# Side-chain swaps in an antibody Fv against a Mop domain-containing protein

The target was a Mop domain-containing protein from Campylobacterales.

Target sequence: MNRLKGTVTAISHSGELSLVDVACEGTSLSAFVLEAPEQAPFIRIGNDVWILFKETEVSIAKDFSGELSLRNRFESRITKIRTGELLTELTLDFNGTSIVSIISRRSSDRMGLKVGDQVTGLVKANEITLMEAG

Starting Fv: VH: QVELVQSGAEVKKPGESLKISCKGSGYSFTNQTIGWVRQAPGKGLEWMGIIHPGSSYTRYSPSFQGQVTISADKSISTAYLQWSSLKASDTAMYYCATVYHHSLALDYWGQGTLVTVSS VL: DIALTQPASVSGSPGQSITISCTGTSSNIGKNRFVSWYQQHPGKAPKLMIYDVSSRPSGVSNRFSGSKSGNTASLTISGLQAEDEADYYCSSVGSNYLTTVFGGGTKLTVL

Computed backbone of the complex, before any changes:
């Protein structure tokens, strides 16, 4: 489980769905929240939160140009690669914080990923969980 | 087509109160943070503070904390900047602008409201 | 809070490239990517030219580019034109991300 600390900077409501914007070092992130405000009272503008996302939900882009719907982007350098039979675990340096991505070995092999590569880690807003900090 | 339309120019005397407005259209007003920026004649831009109308969250620059009040009326999609007692040093152009949440940049600007405070 | 430092003025001739610097600290420009640049012509509202260090809004000429290194952000204008004569402001956010800071502004003169 990847974990970053950030500050809630905006909340956009549409019925029971909220889009929560969180600023952290090096990026701005967005998370969808499907909870009533009383069930997540810590989600308030100005509050610090933990930003949680699974390693298997971190996609990797390398030398990509174009449009992507994935809003959460981590410009990073690969520091470690651990290859199994079907999966590759990548450790990314994102502004001094480690982020772990798990992708298929087929993908990592085809992309020619190496330690030292500059890549973008990508996570959809619906794969982010916010947790109270403090 | 996001649009911010500000109230007209004001000429006031020191000690008077004033409330100027910024009406938003073409977007979800309650979900959009609005910032206020001052520019004294011939001077640079000064960030005054923000309001998120849906939550009523406000944040002021330390330089303006206690000097002005930022508020909003969601029912008419309008943000406000208010003084209880104007000073001559409040003479300036005042802008409202939307905050693009992903970049925290001020992306859409009102036309400005000139406030002149003189005896 | 720490102001962002810009040169008071810069000048260039039509067709040249010029660069405007914006120096902050490790707690703002050095820490985050929330760096913006604004152009202001006399009597007009500011216009967003660059956000996220180097991104251009729709309708902004690719002659405008942004970058940063360490605690210093830069706005570069290539192919300088008379209409580029204006005041330019950088901005960033403080460590809480809810307080914006402007630089003092730079007057660009096109000779």
């Amino acid at each position: 489980m990847n974990r970053l600390k950030g500050t809630v900077t905006a909340i956009s409501h549409s019925g029971e769905l909220s889009l929560v914007d969180v600023a952290c070092e090096g990026t701005s992130l967005s998370a969808f929240v499907l909870e009533a405000p009383e069930q997540a009272p810590f989600i308030r503008i100005g509050n610090d939160v933990w930003i949680l996302f699974k390693e298997t939900e971190v996609s990797i882009a390398k030398d990509f140009s174009g449009e992507l719907s994935l809003r959460n982007r981590f410009e990073s350098r690969i520091t470690k690669i651990r290859t199994g039979e079907l999966l590759t675990e990548l450790t990314l340096d994102f502004n001094g914080t480690s982020i772990v991505s798990i992708i298929s070995r087929r993908s990592s092999d085809r992309m020619g990923l190496k330690v030292g590569d500059q890549v973008t880690g990508l996570v959809k807003a619906n794969e982010i969980t916010l947790m109270e900090a403090g | 087509q996001v649009e911010l339309v500000q109230s007209g120019a004001e000429v006031k005397k020191p000690g008077e109160s004033l409330k100027i407005s910024c009406k938003g259209s073409g977007y979800s007003f309650t979900n959009q943070t609005i910032g206020w920026v001052r520019q004294a004649p011939g001077k640079g831009l000064e960030w005054m503070g923000i309001i998120h109308p849906g939550s009523s969250y406000t944040r002021y620059s330390p330089s303006f904390q206690g000097q002005v009040t930022i508020s909003a009326d969601k029912s008419i999609s309008t943000a406000y900047l208010q003084w209880s007692s104007l000073k001559a040093s409040d003479t300036a152009m005042y802008y409202c602008a939307t905050v693009y949440h992903h970049s925290l940049a001020l992306d859409y600007w009102g036309q400005g409201t000139l406030v002149t405070v003189s005896s | 809070d720490i102001a962002l430092t810009q040169p008071a003025s810069v000048s260039g001739s039509p067709g040249q490239s010029i660069t405007i610097s914006c120096t902050g600290t490790s707690s703002n420009i050095g820490k985050n990517r929330f760096v913006s640049w604004y152009q202001q012509h006399p009597g007009k509202a500011p216009k967003l030219m660059i956000y996220d260090v180097s991104s251009r809004p729709s309708g902004v000429s690719n002659r405008f580019s942004g970058s940063k290194s360490g605690n210093t952000a830069s706005l570069t204008i290539s192919g300088l034109q008379a209409e580029d004569e204006a005041d330019y402001y950088c901005s960033s956010v403080g460590s809480n991300y809810l307080t914006t800071v402007f630089g003092g502004g730079t007057k660009l003169t096109v000779l």

All structures and binding effects described here were computed, and would need confirming by experiment.

## The heavy-chain edge near Ile45 and His13

Swapping H:tyrosine 57 to leucine yielded a binder predicted to grip the target less firmly than the starting design, which remained the running best. (H: and L: mark the binder's heavy and light chains, target residues have no prefix, and each chain is numbered sequentially.) Both side chains at this CDR-H2 position rested against Ile45, but the mutant lost the contact between L:Leu98 and Thr9. The broad aromatic ring may have seated the Fv better than leucine could.

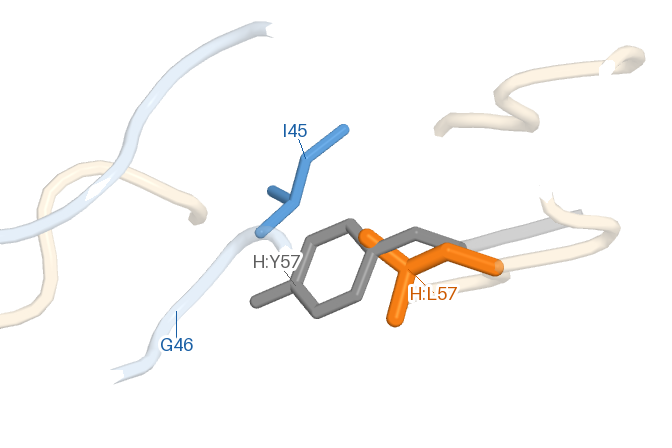
H:tyrosine 57 to leucine beside Ile45 and Gly46, with the old side chain in gray, the new one in orange and target residues in blue. These views use one predicted model apiece and draw its polar contacts as dashes; some don't hold up in repeat predictions, and the text doesn't count them.

With H:serine 28 to asparagine, computed binding was about flat against the running best. Serine, in CDR-H1, had made no lasting contact, and asparagine only grazed His13, while H:His101 came away from Ala10. The swap was not kept.

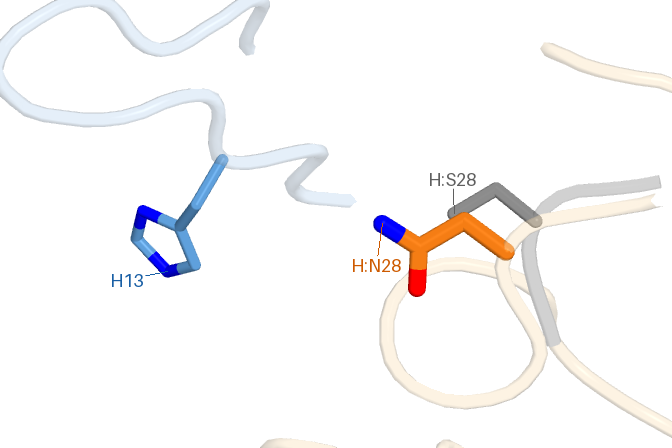
H:serine 28 to asparagine, shown with the target's His13.

## CDR-L1 and the Gly26 loop

For predicted binding, L:asparagine 32 to tyrosine was essentially inconsequential. The ring lay against Gly26, which asparagine had only brushed. Covering a residue with no side chain apparently added little, and asparagine stayed.

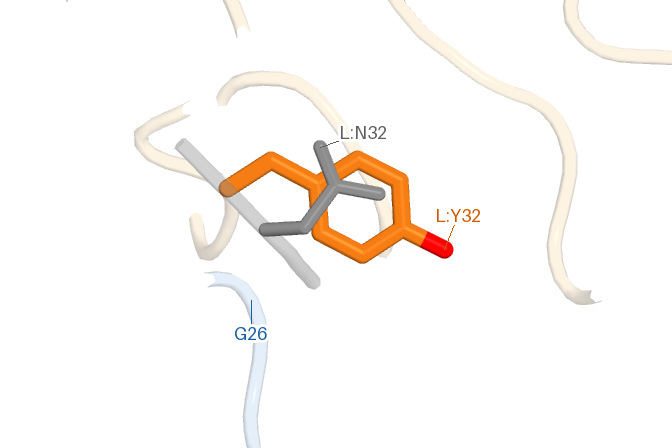
L:asparagine 32 to tyrosine, shown with the target's Gly26.

If tested, L:phenylalanine 34 to lysine would be expected to come out far behind the running best. Phenylalanine had spread across Ala23, Thr27 and Ser28. Lysine traded that packing for a hydrogen bond to the Gly26 backbone, and the backbone of H:His102 lost its hydrogen bond to Ser28. Such small target residues probably offered a shallow surface that suited a flat ring much better than a flexible, charged chain.

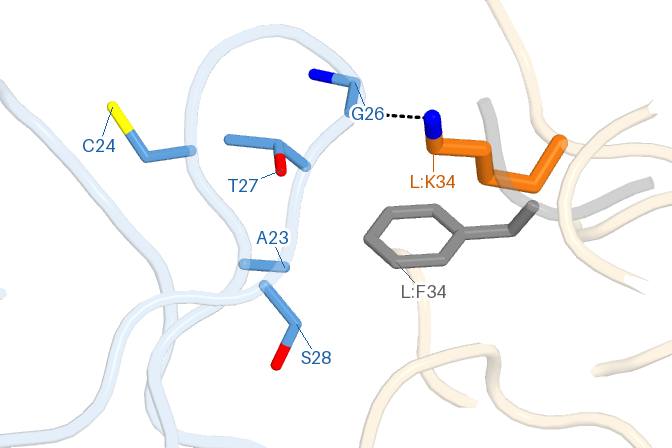
L:phenylalanine 34 to lysine, with Ala23, Gly26, Thr27 and Ser28 of the target.

## Along the strand from Thr9 to His13

Predicted affinity was compromised by H:asparagine 31 to glutamine together with L:lysine 31 to arginine. In CDR-H1, asparagine had leaned on Ser12 and hydrogen-bonded to the His13 backbone. Glutamine did the same and also pressed against His13, but the hydrogen bond from H:His52 to the Ile11 backbone disappeared. Arginine, like lysine, only skimmed Glu25 and Gly26. The longer amide may have nudged the heavy chain out of place, although the two swaps could not be separated.

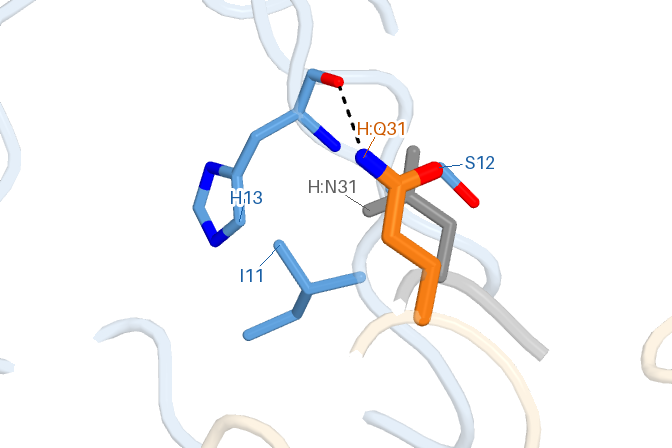
H:asparagine 31 to glutamine, beside the target's Ile11, Ser12 and His13.

Modelled binding strength for L:leucine 98 to proline seemed far lower than for the running best. Leucine, in CDR-L3, had sat against Thr9. The mutant could not be placed reliably on the target, so its contacts were unknown. Proline has less reach and restricts the backbone, and either property might have unsettled the loop.

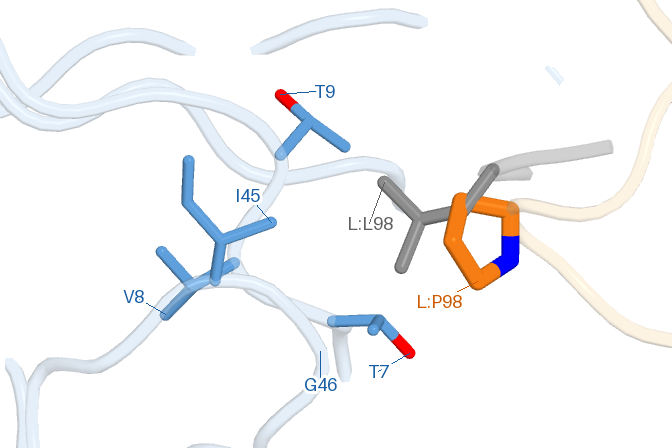
L:leucine 98 to proline, with Thr7, Val8, Thr9, Ile45 and Gly46 of the target.

Combining H:asparagine 31 to glutamine with H:serine 55 to aspartate gave a binder expected to hold the target less firmly than the running best. Glutamine again added packing against His13, while aspartate, like serine, scarcely reached Ile45 from CDR-H2. Glutamine was the swap shared with the earlier double mutant, which made it a suspect without proving it responsible. The starting design remained the running best.

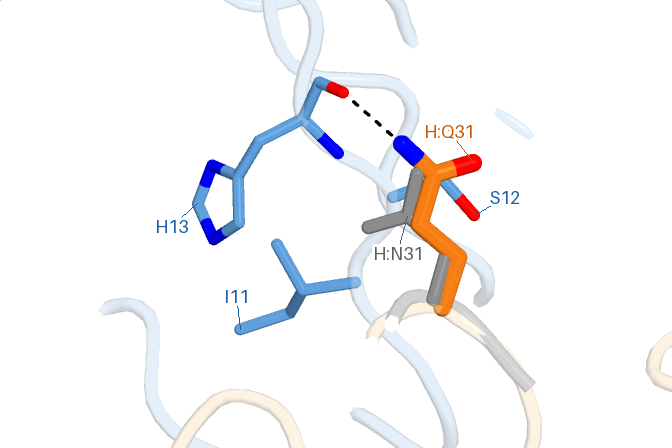
H:asparagine 31 to glutamine in this mutant, with the target's Ile11, Ser12 and His13.

## CDR-H2 and CDR-L1 on either side of the site

With H:serine 55 to glutamate, computed binding went up, and this mutant became the running best. Where serine had hardly met Ile45, glutamate lay against both Ile11 and Ile45 and hydrogen-bonded to His13. Its methylenes plausibly suited the isoleucines while carrying the carboxylate out to the histidine, a distance the shorter aspartate had not spanned.

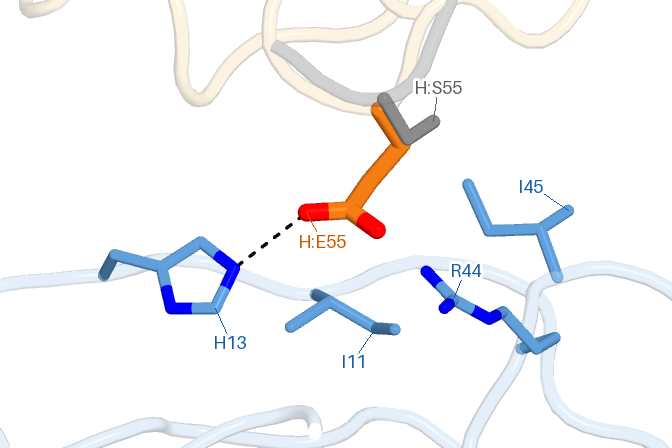
H:serine 55 to glutamate, among the target's Ile11, His13, Arg44 and Ile45.

On that background, L:arginine 33 to asparagine was beneficial for predicted binding and was also carried forward. Arginine had found no stable partner on the target, whereas the asparagine's backbone hydrogen-bonded to that of Gly26. L:Phe34 and L:Tyr97 closed against Gly26 too, the tyrosine adding a hydrogen bond to its backbone.

In exchange, packing was lost between H:His101 and Asp21, H:Leu104 and Thr9, and L:Leu98 and Ile45. Removing a long, charged side chain probably let the light chain settle against the glycine's accessible main chain.

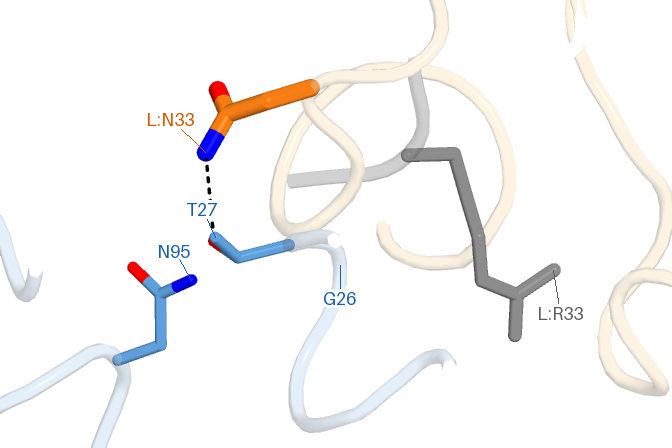
L:arginine 33 to asparagine, with the earlier binder superimposed on the new pose near the target's Gly26, Thr27 and Asn95.

In a test, H:glutamate 55 to leucine plus H:tyrosine 57 to aspartate would be predicted to fall behind the running best. Leucine kept the contact with Ile11 and met Arg44 through packing and a backbone hydrogen bond, but gave up Ile45 and the bond to His13. Aspartate touched Arg44 and Ile45, forming a salt bridge with the former and a hydrogen bond to the latter's backbone.

Elsewhere, H:Arg59 bonded to the Ile45 backbone, H:Leu104 returned to Thr9, and L:Leu98 moved from Thr9 to Gly46. These new interactions apparently did not repay what was lost, perhaps because polar groups must shed water to pair up. Neither swap could be blamed alone.

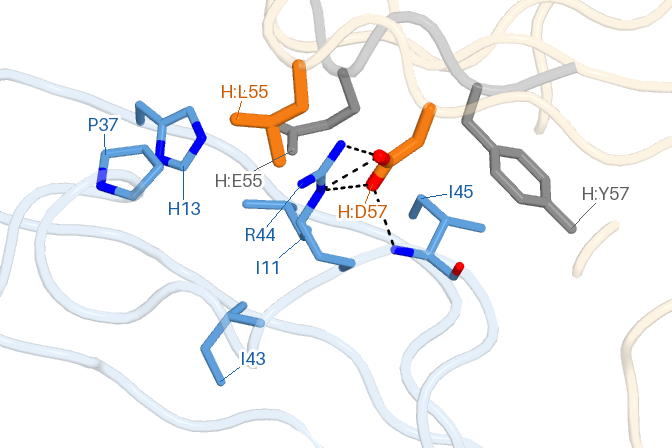
H:glutamate 55 to leucine and H:tyrosine 57 to aspartate, with target residues including Ile11, His13, Arg44 and Ile45.

## Around Ser12 and His13

For H:asparagine 31 to glutamate, modelled affinity was compromised relative to the running best. Glutamate preserved both the packing against Ser12 and the hydrogen bond to the His13 backbone, so the contacts did not explain the result. Extra length or charge may have carried a cost.

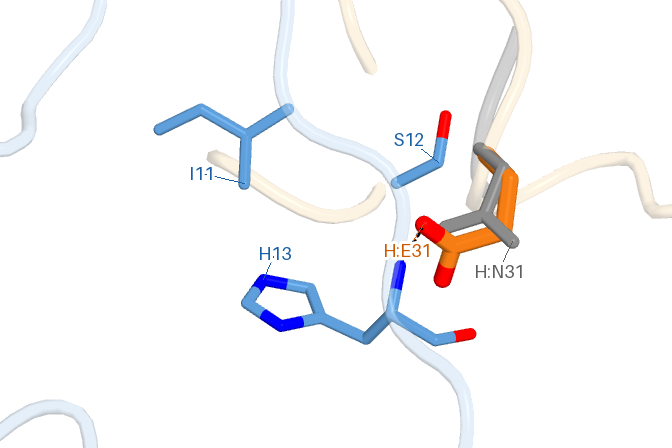
H:asparagine 31 to glutamate, beside the target's Ile11, Ser12 and His13.

Predicted binding strength for H:asparagine 31 to histidine with L:lysine 31 to leucine seemed lower than for the running best. Histidine reproduced asparagine's contacts, leucine stayed at the fringe of Glu25 and Gly26, and H:His101 regained Asp21. None of that accounted for the drop, and either swap could have contributed. Still, every replacement tried for H:Asn31 was larger, consistent with a preference for a compact residue.

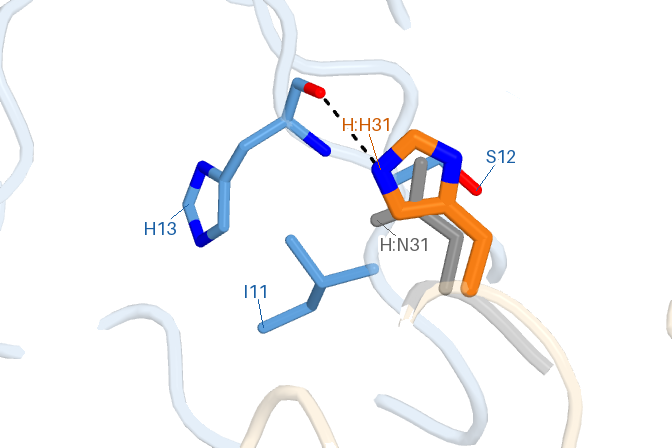
H:asparagine 31 to histidine, beside the target's Ile11, Ser12 and His13.

Swapping H:glutamate 55 to arginine produced a binder computed to grip less firmly than the running best. Arginine still lay against Ile11 and Ile45 but made no hydrogen bond to His13. This suggested that covering the isoleucines was only part of glutamate's contribution, and that its acidic, hydrogen-bond-accepting tip mattered.

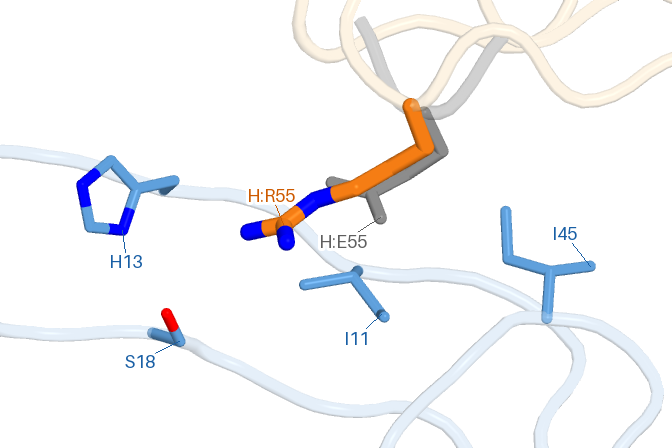
H:glutamate 55 to arginine, with the target's Ile11, His13, Ser18 and Ile45.

## Behind the contact residues of CDR-H3 and CDR-L1

With H:tyrosine 100 to aspartate and L:valine 35 to isoleucine, predicted binding rose above the running best, and both swaps were kept. Neither position had a persistent target contact before or after, although L:Leu98 regained its packing against Ile45. As neighbors of H:His101 and L:Phe34, they may have adjusted how the loops were supported. The contacts offered little further explanation, and the credit could not be divided.

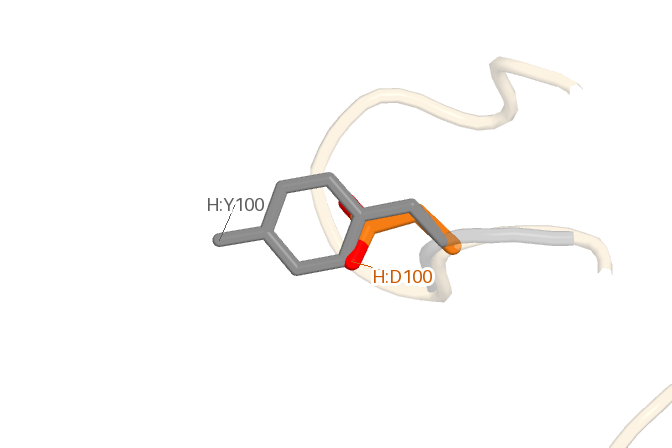
H:tyrosine 100 to aspartate, with no target residue near enough to be shown.

## The interface as a whole

That mutant was the best overall, with a confidently modelled interface and predicted binding far better than the start's. It carried H:serine 55 to glutamate, H:tyrosine 100 to aspartate, L:arginine 33 to asparagine and L:valine 35 to isoleucine.

Final Fv: VH: QVELVQSGAEVKKPGESLKISCKGSGYSFTNQTIGWVRQAPGKGLEWMGIIHPGESYTRYSPSFQGQVTISADKSISTAYLQWSSLKASDTAMYYCATVDHHSLALDYWGQGTLVTVSS VL: DIALTQPASVSGSPGQSITISCTGTSSNIGKNNFISWYQQHPGKAPKLMIYDVSSRPSGVSNRFSGSKSGNTASLTISGLQAEDEADYYCSSVGSNYLTTVFGGGTKLTVL

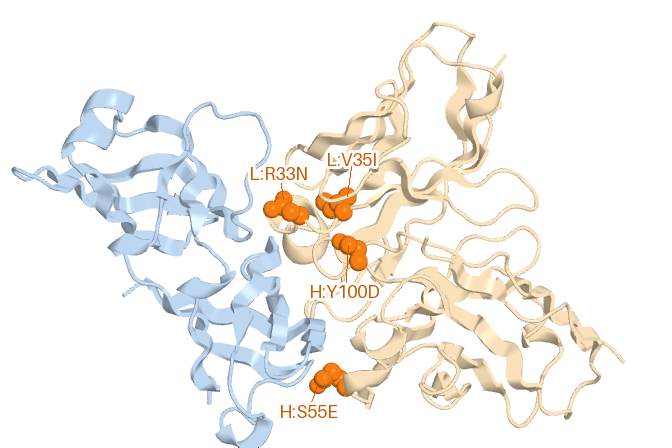
The final complex, with the target in pale blue, the binder in pale orange and side chains that differ from the start as orange spheres.

On the heavy chain, the predictions favored glutamate at H:55 to cross Ile11 and Ile45 and reach His13, an aromatic ring at H:57 against Ile45, and a compact asparagine at H:31 beside Ser12. H:His52, H:His101 and H:His102 met Ile11, Ala10 and Ser28 respectively, but were never varied.

On the light chain, they favored phenylalanine at L:34 over Ala23, Thr27 and Ser28, and leucine at L:98 against Thr9 and Ile45. They also preferred asparagine at L:33, which joined L:Tyr97 in bonding to the Gly26 backbone. Behind the contacts, H:Asp100 and L:Ile35 were favored as a pair.

The predictions argued most strongly against lysine at L:34 and proline at L:98, and also against losing the acid at H:55, removing the ring at H:57 or enlarging H:31. Extra contacts alone were a poor guide: the modelled target preferred side chains whose length and shape preserved the packing while letting hydrogen bonds form to His13 and Gly26.